# Reshaping a nanobody against an Alteromonadales DUF3622 protein

The starting design was a 126-residue nanobody, modelled against a DUF3622 domain-containing protein from Alteromonadales.

Target sequence: MAQEKKFDYKVIQDGEKWHAEITRRVSARKTSVSKRKKGFESQEAAQQWGKEQLEVFLQNLQERNKRKADKRVVRNELEAKAAEKEEEYKAKRLAARLAAEEDQEQDEE

Starting nanobody: QVQLQESGGGLVQAGGSLTLSCAVSGLTFSEYSMGWFRQAPGKEREFVAAITAYGDDTYYTDSVKGRFTISRDNAKNTVFLQMNSLKPEDTAVYYCAADRLSIDDDITDEENYDYWGQGTQVTVSS

Backbone model:
């Protein structure tokens, strides 16, 4: 269990109350807070919230990442179709130029 | 019902300044990272600046660093973009956006933003 957990939760005592945070490791020395809730009456209540909400957070992130991946597939397909259309246009222009050169040669002699 | 409403756009001379505001309702503002994006005519929408929900960290695209400052006022449910030393290439429609997950690595990706304003026009003349 190295320092490599990207998302985690932590519980922080604040006087007689507790709060919980969902955290993300940004670098070796920096974490950021993605979600926070204050005012728990016990450490155990804050820990339970942290565990449950970390699971919800990770599920929402997975859903976001899947939607982004699906959109990238669609974008790549559209770009591939556009590239095929451009190559088809270039091929048609080349064929027309070659046909015009052939006709010119026949007319010369 | 979530609403993001930009204001403060307009016409300004090059070298001038504008402050954009985005008033947010229908969500717990302090829990969202906020971003500004812009779209110039004929171009894809691009990231400008973002501010995290809890860490007060800010992020800027390279072309605006040192000129633009993002800030937020959680008491007013408002995010701001102070734009100084404006250039004609800053001309665009500026959009504010809200990110429920507040993930810093992805903060420049518009696909990570769940709610969007309608935009405000900024025009910088020579």
């Amino acid at each position: 269990m190295a320092q490599e957990k990207k998302f985690d939760y932590k519980v922080i005592q604040d006087g007689e109350k507790w709060h919980a945070e969902i955290t993300r490791r940004v670098s070796a020395r920096k974490t950021s807070v993605s979600k926070r809730k204050k005012g728990f009456e016990s450490q155990e209540a804050a820990q339970q919230w942290g565990k449950e909400q970390l699971e919800v957070f990770l599920q929402n992130l997975q859903e976001r990442n899947k939607r982004k991946a699906d959109k990238r597939v669609v974008r790549n397909e559209l770009e591939a179709k556009a590239a095929e259309k451009e190559e088809e246009y270039k091929a048609k222009r080349l064929a027309a130029r070659l046909a015009a050169e052939e006709d010119q040669e026949q007319d010369e002699e | 019902q979530v609403q993001l409403q930009e204001s403060g756009g307009g016409l300004v001379q090059a070298g001038g300044s504008l402050t954009l505001s985005c008033a947010v309702s229908g969500l717990t503002f302090s829990e969202y990272s906020m971003g500004w994006f812009r779209q110039a005519p004929g171009k894809e929408r691009e990231f400008v600046a973002a501010i995290t929900a809890y860490g007060d960290d800010t992020y800027y695209t390279d072309s605006v660093k040192g000129r633009f400052t993002i800030s937020r006022d959680n008491a007013k449910n408002t995010v701001f973009l102070q734009m100084n030393s404006l250039k004609p290439e800053d001309t665009a429609v500026y959009y504010c956006a809200a990110d429920r997950l507040s993930i810093d690595d992805d903060i420049t990706d518009e696909e990570n933003y769940d709610y969007w304003g309608q935009g405000t026009q900024v025009t910088v003349s020579s």

It sat across the target's strands and a helix, holding on mainly through CDR3. Numbering each chain sequentially, the nanobody's Leu101 and Ile103 lay against the target's Phe57 and Leu61, while its Tyr54, in CDR2, covered the strand from Val33 to Arg36. Around them, the nanobody's acidic side chains paired with the target's Arg24, Lys30, Arg64, Lys68 and Lys71.

All structures here, and the effect of every change, came from computation rather than measurement. Each mutant was built on the current lead, the best design up to that point, and compared with it.

## 1. E111K

Predicted affinity fell with E111K. Glu111, in CDR3, had rested against the target's Lys68 and Lys71 and formed a salt bridge with the latter. With lysine there, the nanobody could not be placed reliably. A positive charge among these lysines was probably repelled.

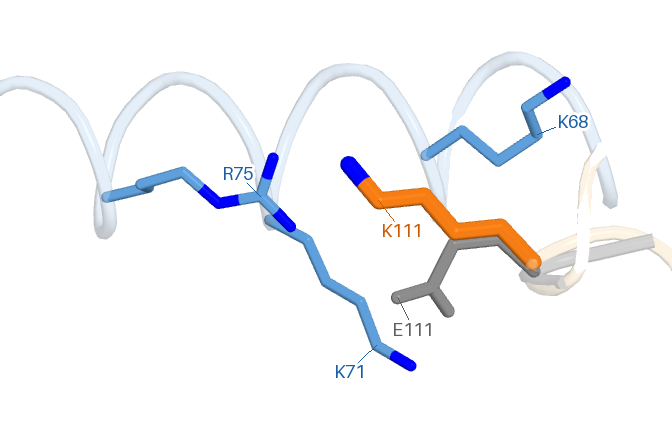
E111K, laid onto the earlier design's pose near the target's Lys68, Lys71 and Arg75, with the old side chain gray, the new one orange and target residues blue. Each close-up shows one of several predicted models, with close polar atoms joined by dashes; the discussion ignores those that don't recur across predictions.

## 2. L101E

The L101E mutant underperformed in silico. Leu101 had nestled against Phe57, Asn60, Leu61 and Arg64 on the target's helix, and the glutamate version yielded no trustworthy pose. Even with an arginine nearby, burying a charge against phenylalanine and leucine was likely too costly.

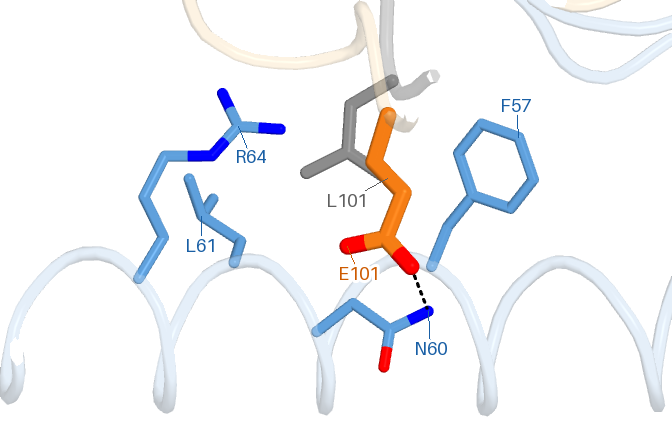
L101E beside the target's Phe57, Asn60, Leu61 and Arg64.

## 3. D105G

D105G left predicted affinity about where it was. Asp105, in CDR3, had formed a salt bridge with the target's Arg24, which glycine only grazed. That ion pair seemed dispensable, perhaps because water competes well for such charges. The current lead stayed.

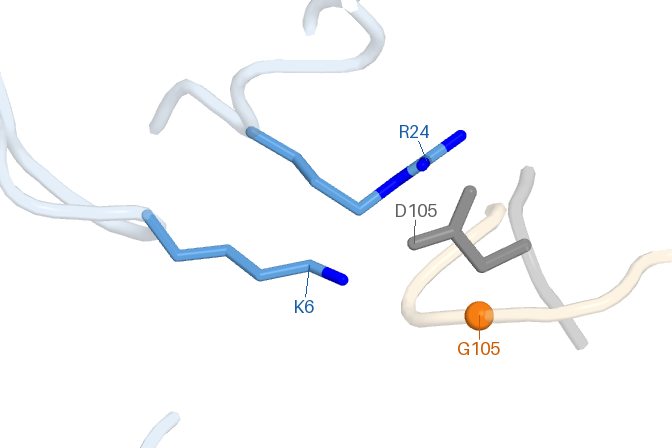
D105G with the target's Lys6 and Arg24.

## 4. Y54V

Y54V brought a predicted gain and became the current lead. Valine kept tyrosine's contacts with the target's Val33, Lys35 and Arg36, giving up only Ser34. In CDR3, Arg100 picked up a backbone hydrogen bond to the target's Lys35 and a contact with Asn60, while Glu111 let go of Lys71. A nonpolar side chain apparently sufficed on this strand, though the benefit may have come from the accompanying shifts.

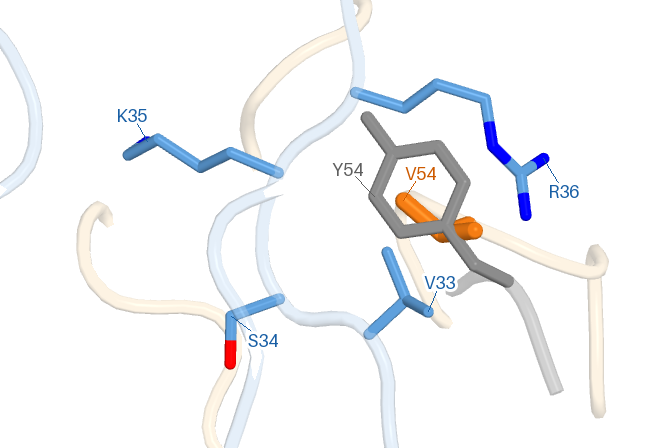
Y54V along the target's Val33, Ser34, Lys35 and Arg36.

## 5. D104Y

With D104Y, predicted affinity rose, and the change was carried forward. In the current lead, Asp104 of CDR3 had formed a salt bridge with the target's Arg24. Tyrosine instead spread over Val26, Lys30 and Ser32, and the nanobody's Leu101 gained a backbone hydrogen bond to Ser34. Covering a valine and the carbon chain of a lysine with a ring was plausibly worth more than the ion pair.

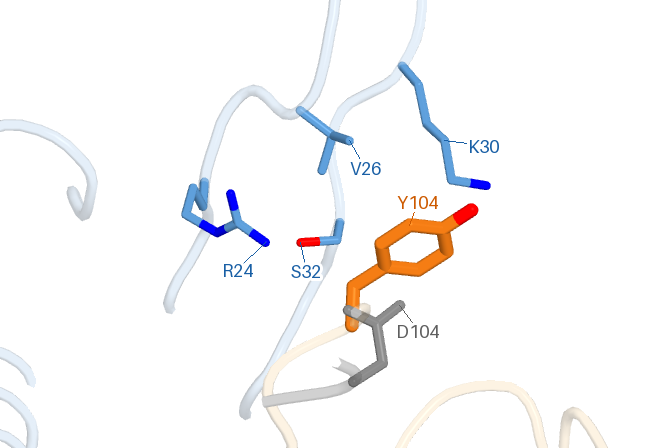
D104Y among the target's Arg24, Val26, Lys30 and Ser32.

## 6. Y104R

The predicted effect of Y104R was negative. Arginine made a hydrogen bond to the backbone of the target's Val33 but abandoned the packing on Val26, Lys30 and Ser32. It also brought positive charge to strands already rich in it. Taken with the aspartate result, this suggested that the site rewarded ring packing over either charge.

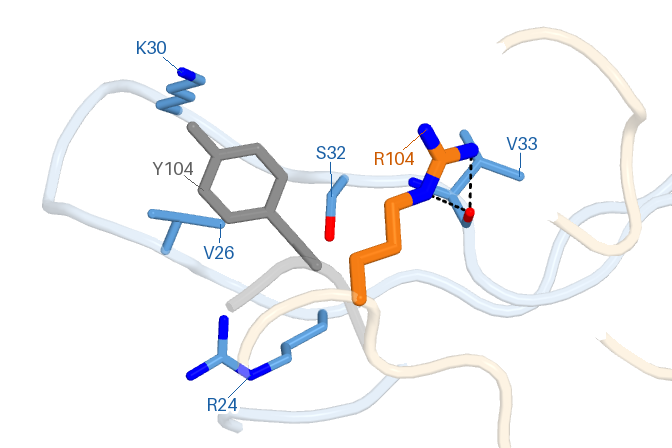
Y104R with the target's Arg24, Val26, Lys30, Ser32 and Val33.

## 7. R100L

R100L came out as a predicted loss. Arg100 had both touched the target's Asn60 and hydrogen-bonded to it, and leucine kept only the touch. It seemed to surrender a polar interaction without reaching any new surface in return.

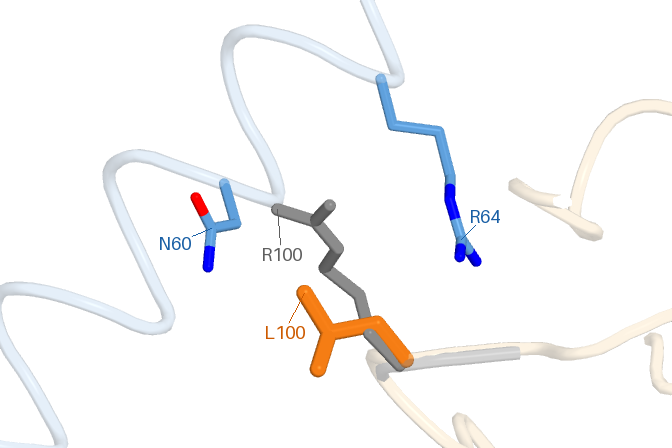
R100L near the target's Asn60 and Arg64.

## 8. N112H

Next came N112H, which lowered predicted affinity. Asn112, in CDR3, had made a backbone hydrogen bond to the target's Arg64 and a hydrogen bond to Lys68. Histidine bonded to and leaned on both, so its own contacts did not explain the result. The ring may have disturbed its neighbors, since the nanobody's Asp114 lost its salt bridge to Arg64 and Glu111 slipped off Lys68.

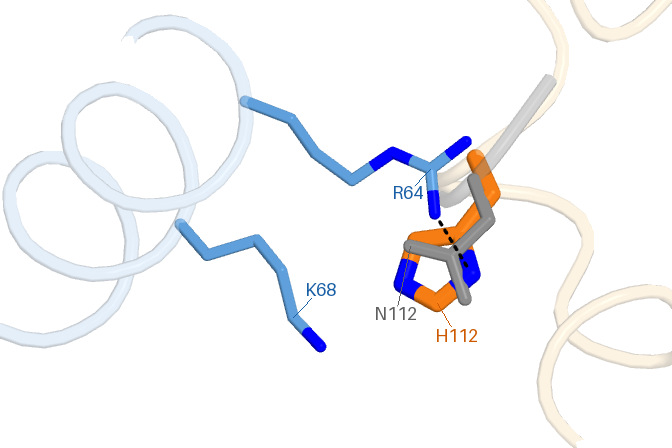
N112H beside the target's Arg64 and Lys68.

## 9. E111Q

E111Q was essentially neutral in silico and was not kept. By this stage Glu111 no longer paired with the target's Lys71 and simply rested on Lys68, as glutamine also did. The position appeared to tolerate losing its negative charge, whereas reversing it had earlier carried a predicted cost.

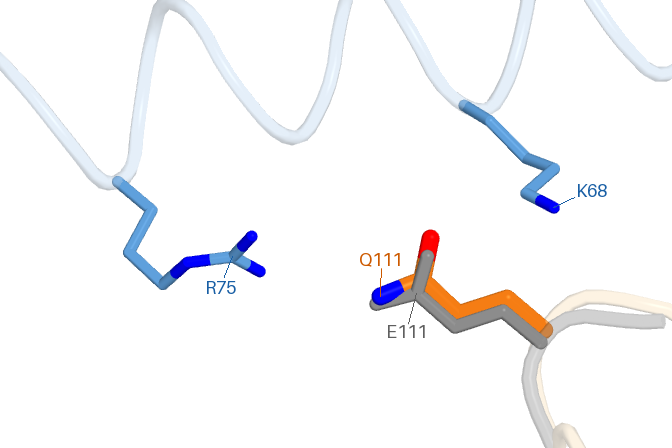
E111Q near the target's Lys68 and Arg75.

## 10. D114S

For D114S, the prediction was a loss. Asp114, late in CDR3, had formed salt bridges with both Arg64 and Arg67 on the target's helix, while serine merely brushed Arg67. The nanobody's Arg100 also came away from Asn60. New salt bridges appeared elsewhere, but apparently did not make up for an acid serving two arginines.

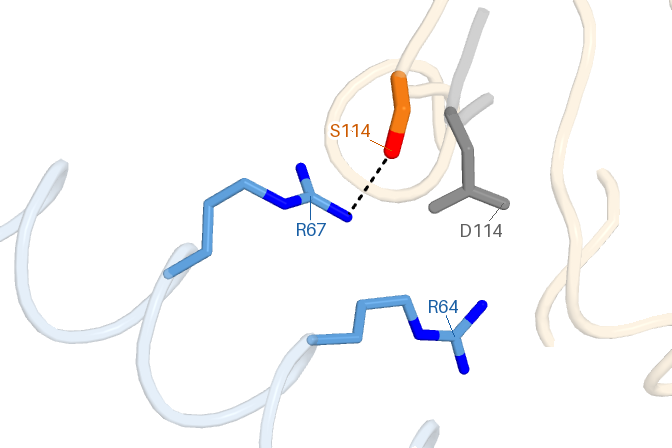
D114S facing the target's Arg64 and Arg67.

## 11. L101M

The current lead outperformed L101M in silico. Methionine met the same four helix residues of the target as leucine, but the backbone hydrogen bond to Ser34 vanished, as did the bond between the nanobody's Arg100 and the target's Asn60. A flexible, unbranched chain may have seated the loop less precisely.

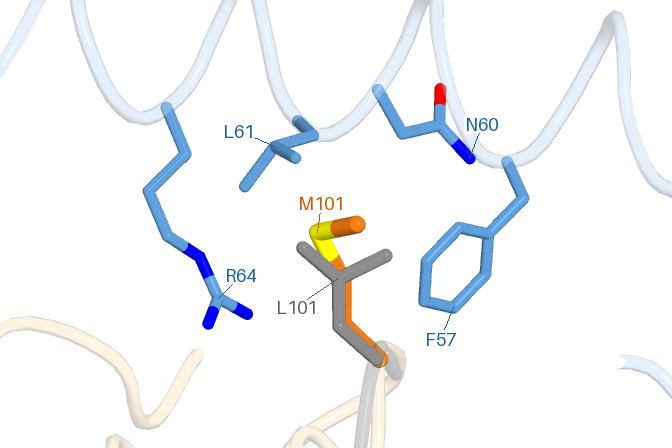
L101M against the target's Phe57, Asn60, Leu61 and Arg64.

## 12. L101I

Predicted affinity dropped sharply with L101I. Isoleucine also reached those four residues, yet the backbone bond to the target's Ser34 went again, along with the salt bridge from the nanobody's Asp114 to Arg64. The contacts hardly accounted for so large a fall. Branching next to the backbone may have strained the loop, suggesting that this site needed leucine's shape as well as its hydrophobicity.

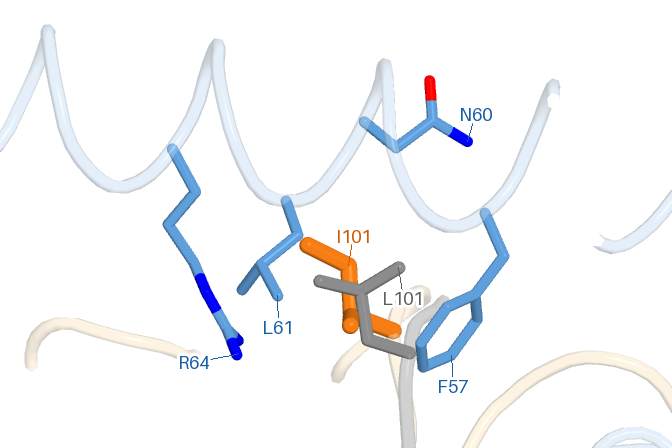
L101I against the target's Phe57, Asn60, Leu61 and Arg64.

## 13. R100W

R100W outperformed the current lead in silico and replaced it. Where arginine had engaged only the target's Asn60, tryptophan stretched from Lys35 on the strand to Gln53, Phe57 and Asn60 on the helix. Both it and Glu31, in CDR1, made backbone hydrogen bonds to Lys35. Meanwhile the target's Arg64 traded the nanobody's Asp99 and Asp114 for Asp106. The broad indole ring probably filled space that neither arginine nor leucine had covered.

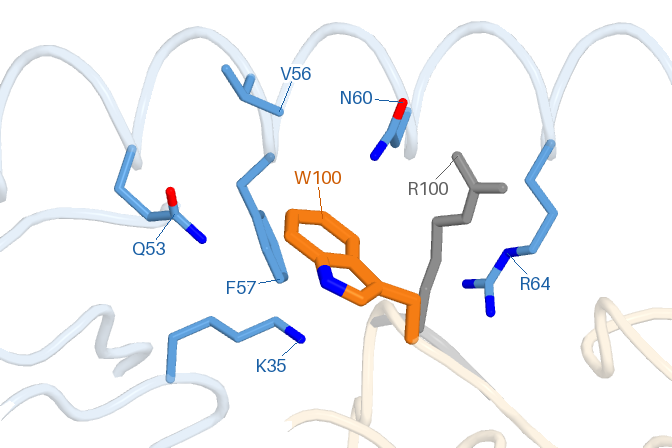
R100W among the target's Lys35, Gln53, Val56, Phe57, Asn60 and Arg64.

## 14. V54F

V54F made no real difference to predicted affinity, so valine stayed. Phenylalanine touched the same target residues, Val33, Lys35 and Arg36. Because a ring was tolerated here, bulk alone was an unlikely explanation for valine's earlier edge over tyrosine. The hydroxyl may have mattered, although the two comparisons were made in different backgrounds.

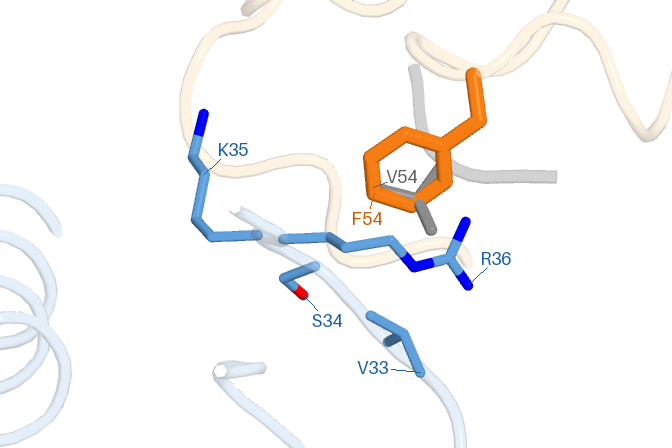
V54F along the target's Val33, Ser34, Lys35 and Arg36.

## 15. G55D

The predicted effect of G55D was negligible, and it was set aside. Gly55, in CDR2, had no lasting contact with the target, whereas aspartate formed a salt bridge with Arg36. Elsewhere, the nanobody's Tyr104 left Val26 and its Asp106 left Lys5. The new ion pair may have been worth little, or been offset by those losses.

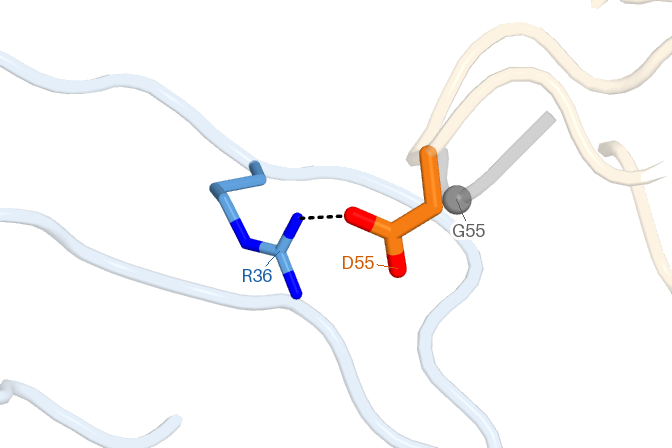
G55D beside the target's Arg36.

## 16. W100Y

W100Y produced a large predicted loss. Tyrosine retained the backbone hydrogen bond to the target's Lys35 and still touched Lys35 and Asn60, but it missed Gln53 and Phe57. Aromatic character was evidently not enough. The position seemed to need the span of tryptophan's two rings.

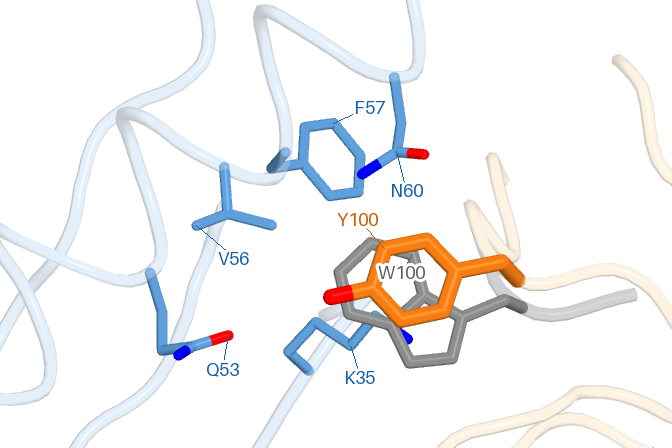
W100Y with the target's Lys35, Gln53, Val56, Phe57 and Asn60.

## 17. I107L

Predicted affinity climbed with I107L, which became the current lead. Neither side chain at this CDR3 position made steady contact with the target. Nearby, the nanobody's Tyr104 gained a backbone hydrogen bond to Arg24, while Asp105 and Asp106 lost salt bridges to Arg24 and Lys5, respectively. The effect was presumably indirect, through the shape of the loop.

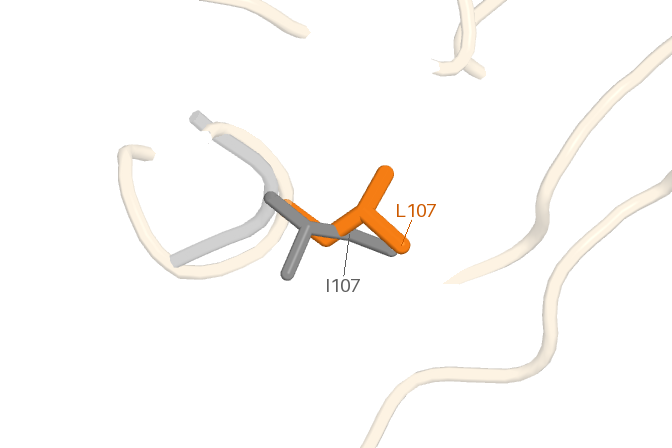
I107L, with no target residue close enough to be drawn.

## What this target wants from a binder

The best design overall carried Y54V, R100W, D104Y and I107L. It far outperformed the starting nanobody in silico, and its interface was predicted with confidence.

Final nanobody: QVQLQESGGGLVQAGGSLTLSCAVSGLTFSEYSMGWFRQAPGKEREFVAAITAVGDDTYYTDSVKGRFTISRDNAKNTVFLQMNSLKPEDTAVYYCAADWLSIYDDLTDEENYDYWGQGTQVTVSS

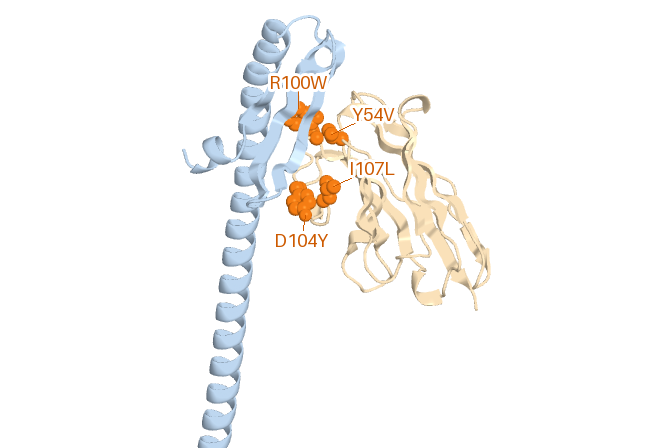
The whole final complex, with the target pale blue, the nanobody pale orange and the side chains that differ from the start as orange spheres.

On this highly basic surface, the predictions favored well-fitted packing from CDR3. They called for tryptophan at 100, reaching from the target's Lys35 to Gln53, Val56, Phe57 and Asn60, and for leucine at 101, against Phe57 and Leu61. Tyrosine was preferred at 104, over the target's Val26, Lys30 and Ser32. Between them, the nanobody's Ser102 made a backbone bond to Ser34 and Ile103 met Phe7 and Phe57, though neither was varied. Position 54 did well with a nonpolar side chain, small or large, and 107 did better with leucine than isoleucine.

Along the target's Arg64, Arg67 and Lys68, the models favored polar and acidic partners, including asparagine at 112 and aspartate at 114, at least while the latter bridged two arginines. In the final design, the nanobody's Asp106 and Asp109 supplied the salt bridges there. Removing an ion pair at 105 or adding one at 55 counted for little.

The predictions argued against positive charge at 104 or 111, leucine or tyrosine at 100, and any of the tested replacements for leucine at 101, even the hydrophobic ones.